# Designing a minibinder against a thioredoxin-like protein from Arcicella

A tryptophan sits in a loop of this thioredoxin-like protein from Arcicella, just ahead of a pair of closely spaced cysteines. Its broad indole ring offers a binder a flat, largely nonpolar surface in an otherwise rather polar site.

The target sequence, which may be one domain of the protein: MKPLQKLICLSFLLAFLAFKADTNIDLQTKAKSEHKNIVVYFCGSDWCSICTKFKKSFLVKTEVETLLQSQYVYYVADFPQRTKLEPNLEKYNEFLADKLNPEGEFPLLVIADENLVVKEKIHATLSEDLAFQKLKNNGK

The starting design, a helical minibinder of 83 residues: QDLDELFDEVDAGLEGMPARYRRRVRRMIRFMLQQLEEKKEQNGDDGEELEEAIKTILKALIQANGDDEKLEEIWEIALKIMD

This is the structural model for those sequences.
């Protein structure tokens, strides 16, 4: 491979990495810039009926949605099984699971700081009042 | 061999496996348990046929032994059986 061809190939590789970074969500960068904690919802949209019930009963409530959108960087980490995610999105969701949900609990709502250190875990079995209190107490 | 014993054997076989592999197996187990529970909630259905299918799937999971390609094949079978 000629030296010029190696430089051109490396430049394309760096451009691809920069492009994907521009199109991918980086929760840590966004959380640091906005001075917010992070909430990740781990779900299986096409196989997890309990996840669907938790979303419809709690996460879509106006007060909860408003709190998540205003005081957190909020992200839904979906793990579908009947459809395929884009490969980079799938890799990012698995990275989040390594940090925040290593045991693979579904549904799971995780509150973390801007360095992805877990502050709270909220399971679907927790009462709505306690779940909402945990979200209020960790909001910035 | 009953379901609980097979679940325990699957869990024991996950020890030392990569976290992503363990999570994928646990997702399949959760999916199958949810399907069995929903089946049993139907009037007049004890879920016996589905339970036997789940046992077959659990035995296949034990044999997969960390093989990602086999795990994906087992997932496709589980989806077909439970749809």

All structures and outcomes here come from computation, not from measurements in the lab.

The tryptophan is the target's Trp47, and the binder's Arg27, Arg30 and Phe31, all on helix 2, start out against it. Earlier on that helix, Arg20 and Arg23 face the target's acidic Glu94 and Asp98, while further along, Gln34 and Glu38 reach the target's Ser49. From helix 4, the binder's Trp75 and Leu79 meet the target loop carrying Gln81 and Arg82. Each mutant is made from the best design so far and compared with it, and some contacts shift from model to model.

## Q34N

The Q34N mutant comes out behind in the prediction. The binder's Gln34 hydrogen-bonds to the side chain and backbone of the target's Ser49 and rests against Ile50. Asparagine trades all of this for a hydrogen bond to the Trp47 backbone, and the binder's Glu38 also lets go of Ser49. The amide is the same, so the shorter reach is the likely problem.

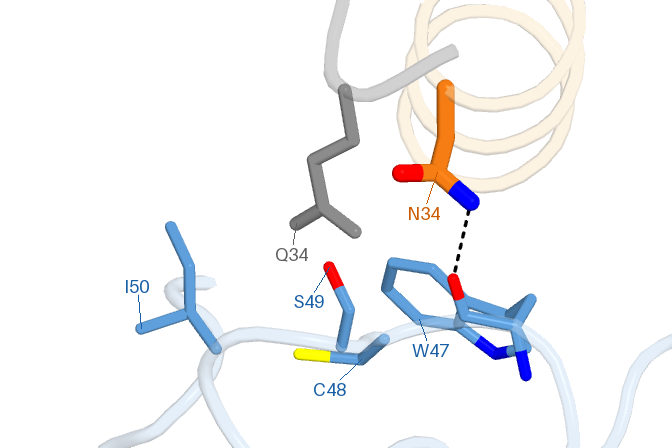
Q34N beside the target's Trp47, Cys48, Ser49 and Ile50, with the old side chain in gray, the new one in orange and target residues in blue. Only one of the repeated predictions is pictured each time, with dashes for its possible hydrogen bonds; some don't hold up in repeat predictions, and the text doesn't count them.

## E38M

With E38M, predicted binding is reduced. The binder's glutamate accepts a hydrogen bond from the target's Ser49, whereas methionine only grazes it. The binder's Arg30 also loses its bond to the backbone of the target's Phe106. A serine hydroxyl probably prefers a polar partner.

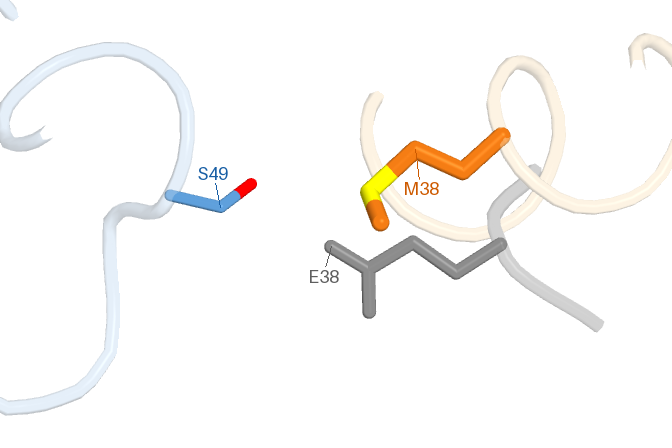
E38M next to the target's Ser49.

## R23M

R23M is predicted to be severely damaging. The binder's Arg23 forms salt bridges with the target's Glu94 and Asp98 and lies along Ala97, Pro102 and Gly104. With methionine, the model cannot place the binder reliably, which suggests that the positive charge helps anchor it.

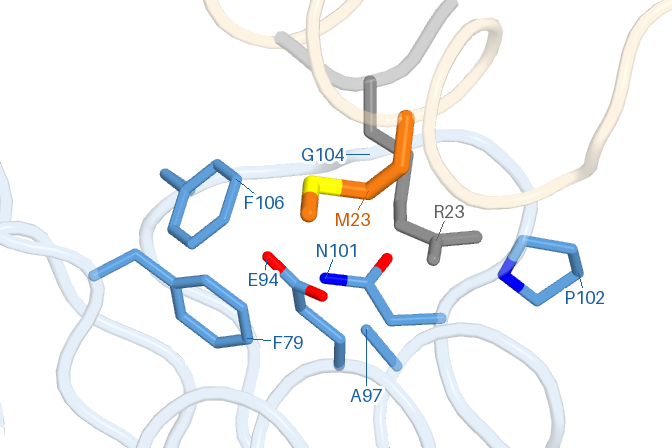
R23M among the target's Phe79, Glu94, Ala97, Asn101, Pro102, Gly104 and Phe106.

## L79F

Predicted affinity increases with L79F. The binder's Leu79 lies against the target's Gln81 and Arg82, while phenylalanine keeps Arg82 and reaches Trp47. Contact between the aromatic rings plausibly explains the gain. This mutant becomes the best design so far.

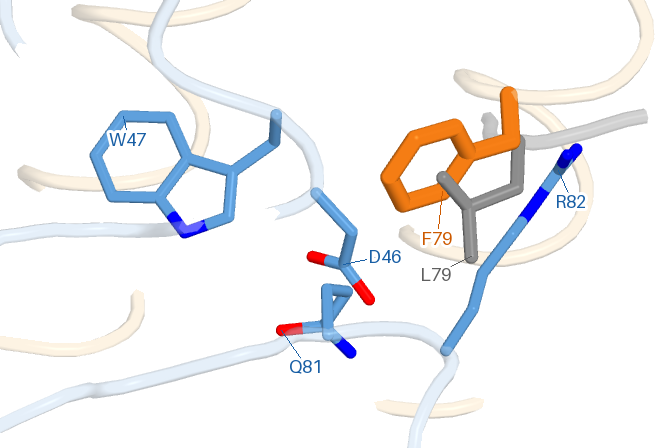
L79F with the target's Asp46, Trp47, Gln81 and Arg82.

## R23W

The modelled interface deteriorates sharply with R23W. Tryptophan finds plenty to touch on the target, including Phe79, Gly104 and Phe106, and hydrogen-bonds to the backbones of Ala97 and Asn101. But the salt bridges to Glu94 and Asp98 are gone, and the binder's own Phe79 slips off Trp47. Extra packing apparently cannot replace the charge.

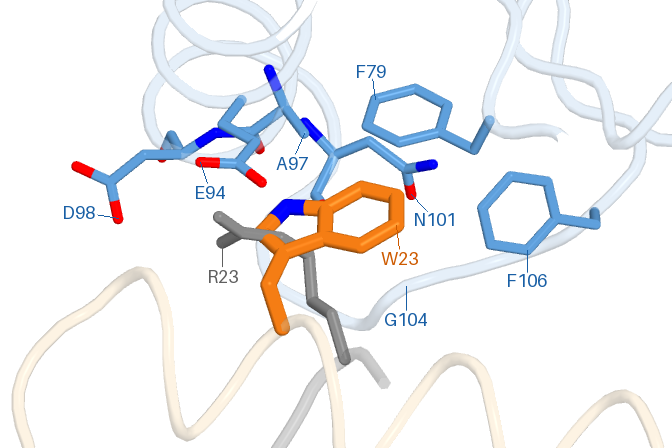
R23W among the target's Phe79, Glu94, Ala97, Asp98, Asn101, Gly104 and Phe106.

## R30Y and E72Y

Together, R30Y and E72Y lower predicted affinity. The binder's Tyr30 stays against the target's Trp47, as arginine does, and adds contact with Glu105. At binder position 72, glutamate's hydrogen bond to the target's Gln81 disappears, and tyrosine finds no lasting partner. Either substitution could be responsible.

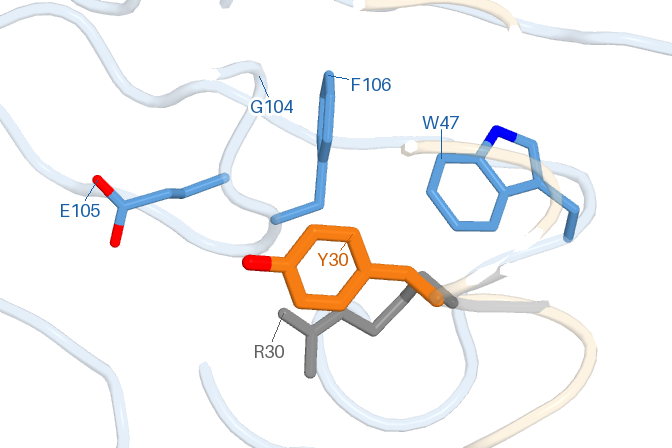
R30Y near the target's Trp47, Gly104, Glu105 and Phe106.

## R30W

R30W falls far behind in the prediction. Old and new side chains both lie against the target's Trp47, so the contacts do not explain the drop. One possibility is that a flexible, positive side chain suits this spot better than a bulky ring, since a cation can interact favorably with an indole.

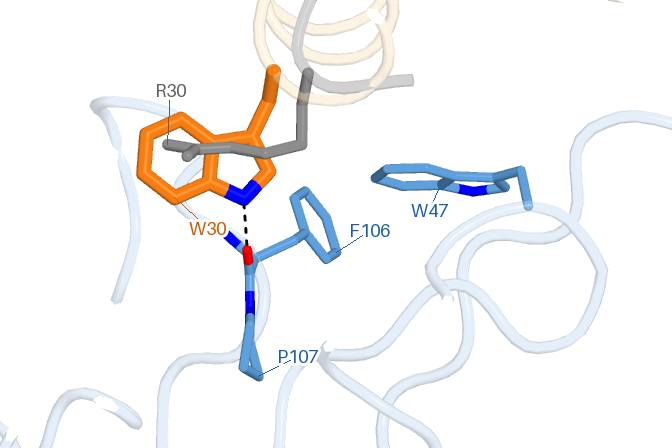
R30W near the target's Trp47, Phe106 and Pro107.

## F31Y

The F31Y substitution is predicted to be advantageous. Phenylalanine and tyrosine both rest on the target's Trp47, and no new hydrogen bond appears for the added hydroxyl, leaving the gain unexplained. Tyr31 is carried forward alongside the binder's Phe79.

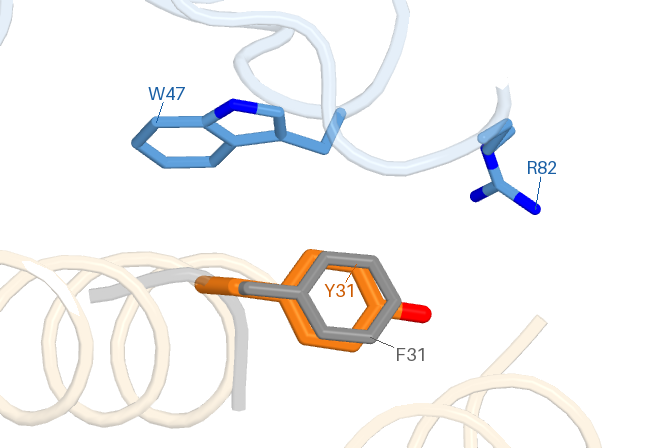
F31Y with the target's Trp47 and Arg82.

## F79Y

F79Y greatly reduces predicted binding. In the best design so far, the binder's Phe79 touches the target's Trp47, Gln81 and Arg82, but tyrosine keeps only Arg82. Its hydroxyl may not fit, pushing the ring away from the tryptophan. The same chemical change thus has opposite effects at binder positions 31 and 79.

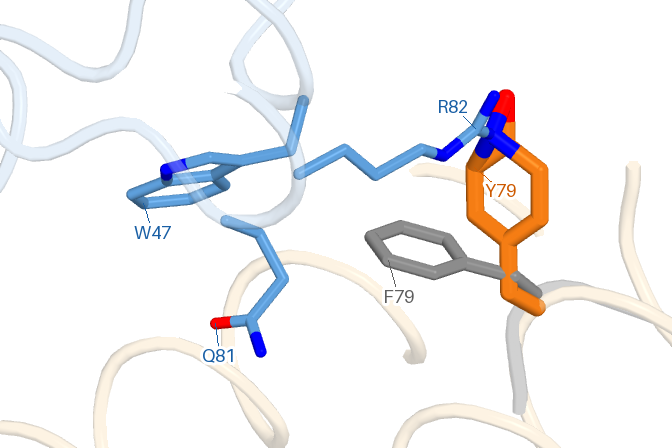
F79Y with the target's Trp47, Gln81 and Arg82.

## R30K

Predicted binding is essentially unchanged by R30K. Like arginine, lysine lies against the target's Trp47 and hydrogen-bonds to the Phe106 backbone. Set beside the aromatic substitutions, this supports a preference for a long, positive side chain here. The design keeps Arg30.

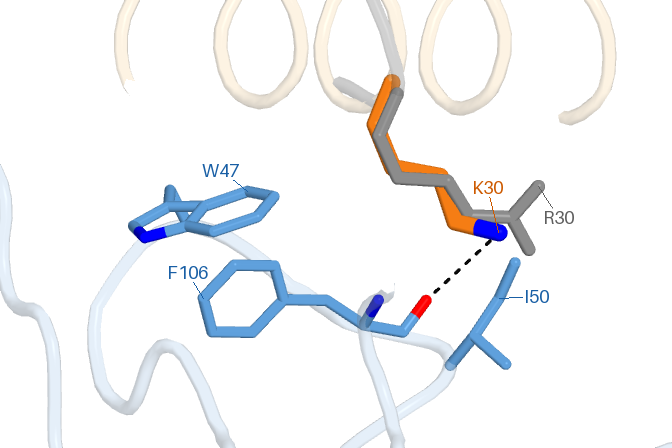
R30K near the target's Trp47, Ile50 and Phe106.

## R20M

The modelled interface deteriorates with R20M. In the best design so far, the binder's Arg20 forms salt bridges with the target's Glu90 and Glu94, while methionine merely leans on Glu94. The binder's Arg27 picks up a salt bridge to Glu94, which apparently does not make up for the loss. The binder's Gln34 also sheds some contact.

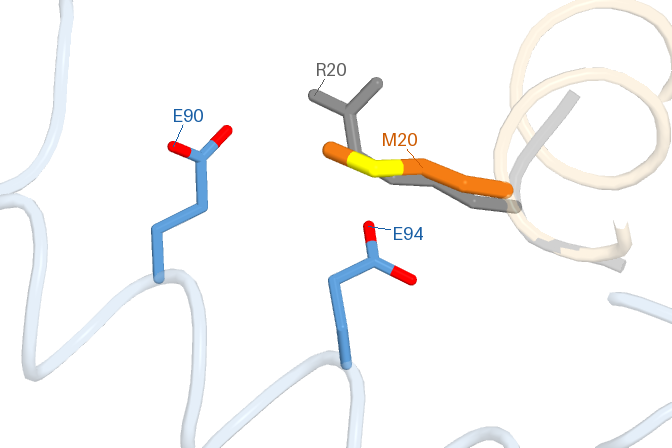
R20M facing the target's Glu90 and Glu94.

## R20F

R20F also comes out behind in the prediction. Phenylalanine touches the target's Glu94 but cannot form arginine's salt bridges, and the binder's Arg27 again pairs with Glu94. When a flexible chain and an aromatic ring fare alike, the missing charge is the simplest explanation.

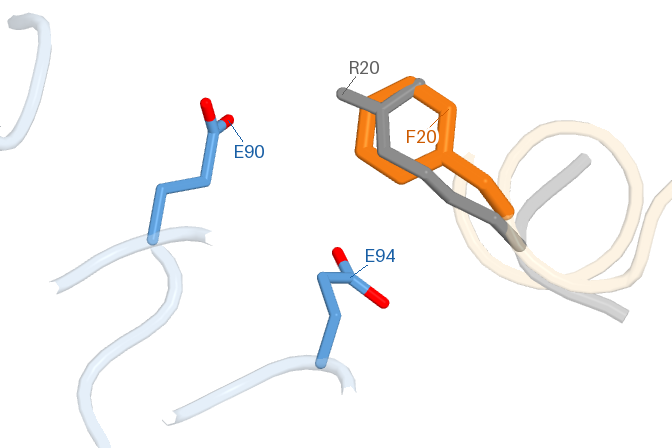
R20F facing the target's Glu90 and Glu94.

## E38Q

E38Q is predicted to be tolerated, with no clear gain or loss. Glutamine preserves the hydrogen bond to the target's Ser49 that methionine loses, so the bond seems to matter more than the negative charge. Glu38 stays in the binder.

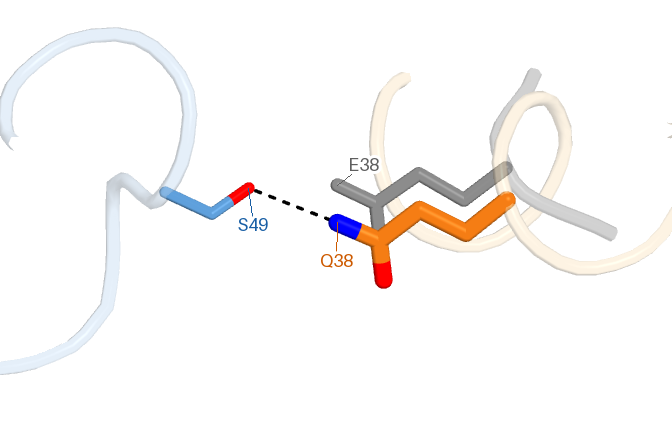
E38Q next to the target's Ser49.

## E52A

Predicted affinity holds about level with E52A. This position is on the binder's helix 3, where neither side chain has a persistent contact with the target. The binder's Arg23 gains a hydrogen bond to the backbone of the target's Glu94, to no evident benefit, and the substitution is not kept.

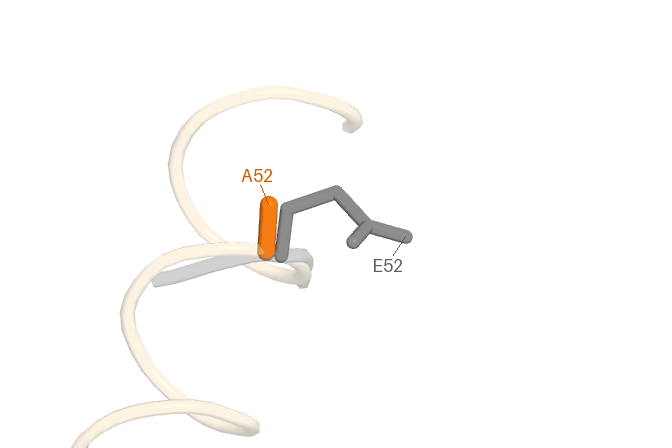
E52A, with no target residue close enough to be drawn.

## R26Q and F79H

Combining R26Q with F79H is predicted to be very damaging. The binder's Arg26 only brushes the target's Glu103 and Gly104 in this comparison, and glutamine is similarly marginal near Pro102. At binder position 79, histidine gives up Trp47 and Gln81 and scarcely reaches Arg82. The binder's Arg20 also loses its salt bridge to Glu94. The smaller, more polar ring is a natural suspect, but neither substitution is tested alone.

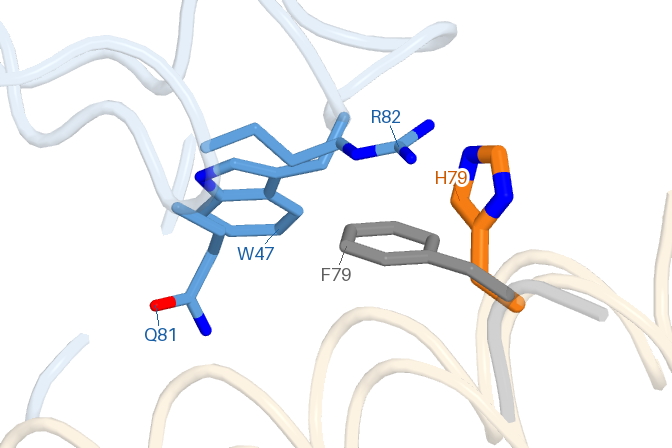
F79H with the target's Trp47, Gln81 and Arg82.

## R20K and R27M

With R20K and R27M together, the modelled interface improves. The binder's Lys20 keeps the salt bridge to the target's Glu90 and still rests on Glu94, though it no longer pairs with that charge. The binder's Met27 retains arginine's contacts with the target's Trp47, Phe79 and Phe106, and adds Gln81. That glutamine also gains a hydrogen bond from the binder's Arg24 while losing one from Glu72.

Methionine plausibly suits these aromatic surroundings, and lysine preserves the charge at position 20, but their contributions cannot be separated. Both are carried forward.

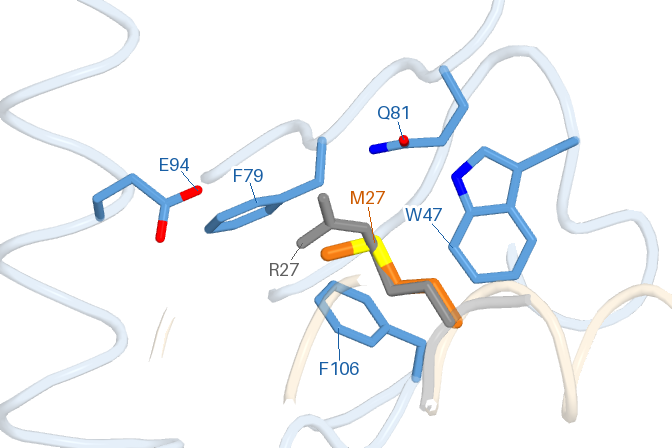
R27M among the target's Trp47, Phe79, Gln81, Glu94 and Phe106.

## R24K and W75Y

Predicted affinity decreases steeply with R24K and W75Y. The binder's Lys24 drops arginine's hydrogen bond to the target's Gln81, while Tyr75 keeps tryptophan's contact with Gln81 and adds a hydrogen bond of its own. Elsewhere, the binder's Arg23 loses its salt bridge to the target's Glu94, and Lys20 switches from Glu90 to Glu94. This rearrangement may contribute, but the loss cannot be assigned to either substitution.

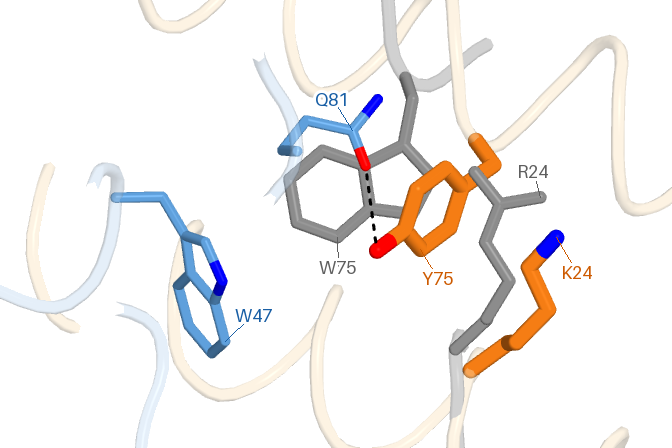
W75Y and R24K near the target's Trp47 and Gln81.

## The final design

The best design overall carries L79F, F31Y, R20K and R27M. It comes out far ahead of the starting design in the prediction, and its interface is modelled with confidence.

Its sequence: QDLDELFDEVDAGLEGMPAKYRRRVRMMIRYMLQQLEEKKEQNGDDGEELEEAIKTILKALIQANGDDEKLEEIWEIAFKIMD

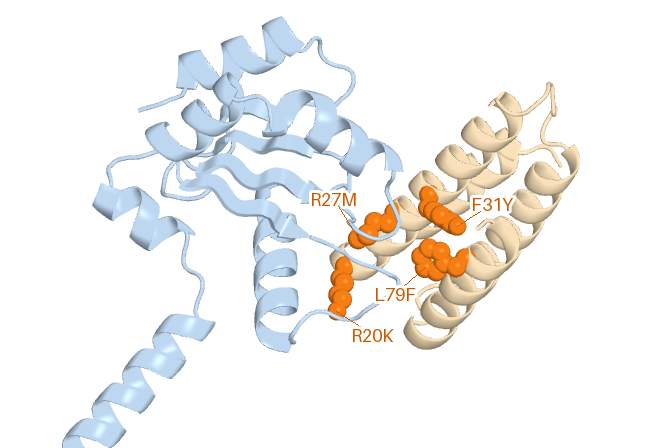
The final complex, with the target in pale blue, the binder in pale orange and the side chains that differ from the start as orange spheres.

## What this target wants from a binder

Around the target's Trp47, the predictions favor close packing from binder positions 27, 30, 31 and 79. Phenylalanine does best among the residues tried at 79, and tyrosine beats phenylalanine at 31. Methionine at 27 fits against the target's aromatic residues, although its support comes only from a double mutant. Position 30 takes arginine or lysine. Tryptophan at 30 and tyrosine at 79 are choices to avoid.

Opposite the target's Glu90, Glu94 and Asp98, the predictions favor positive charge: arginine at binder position 23, and arginine or lysine at 20, the latter tested only alongside R27M. Every hydrophobic replacement tried at these positions lowers predicted binding, most severely at 23.

At the target's Ser49, the favored partners are polar side chains long enough to hydrogen-bond, namely glutamine at binder position 34 and glutamate or glutamine at 38. Asparagine at 34 and methionine at 38 fare worse. Beside the target's Gln81, the predictions favor keeping the binder's Arg24 and Trp75, since changing them together is costly.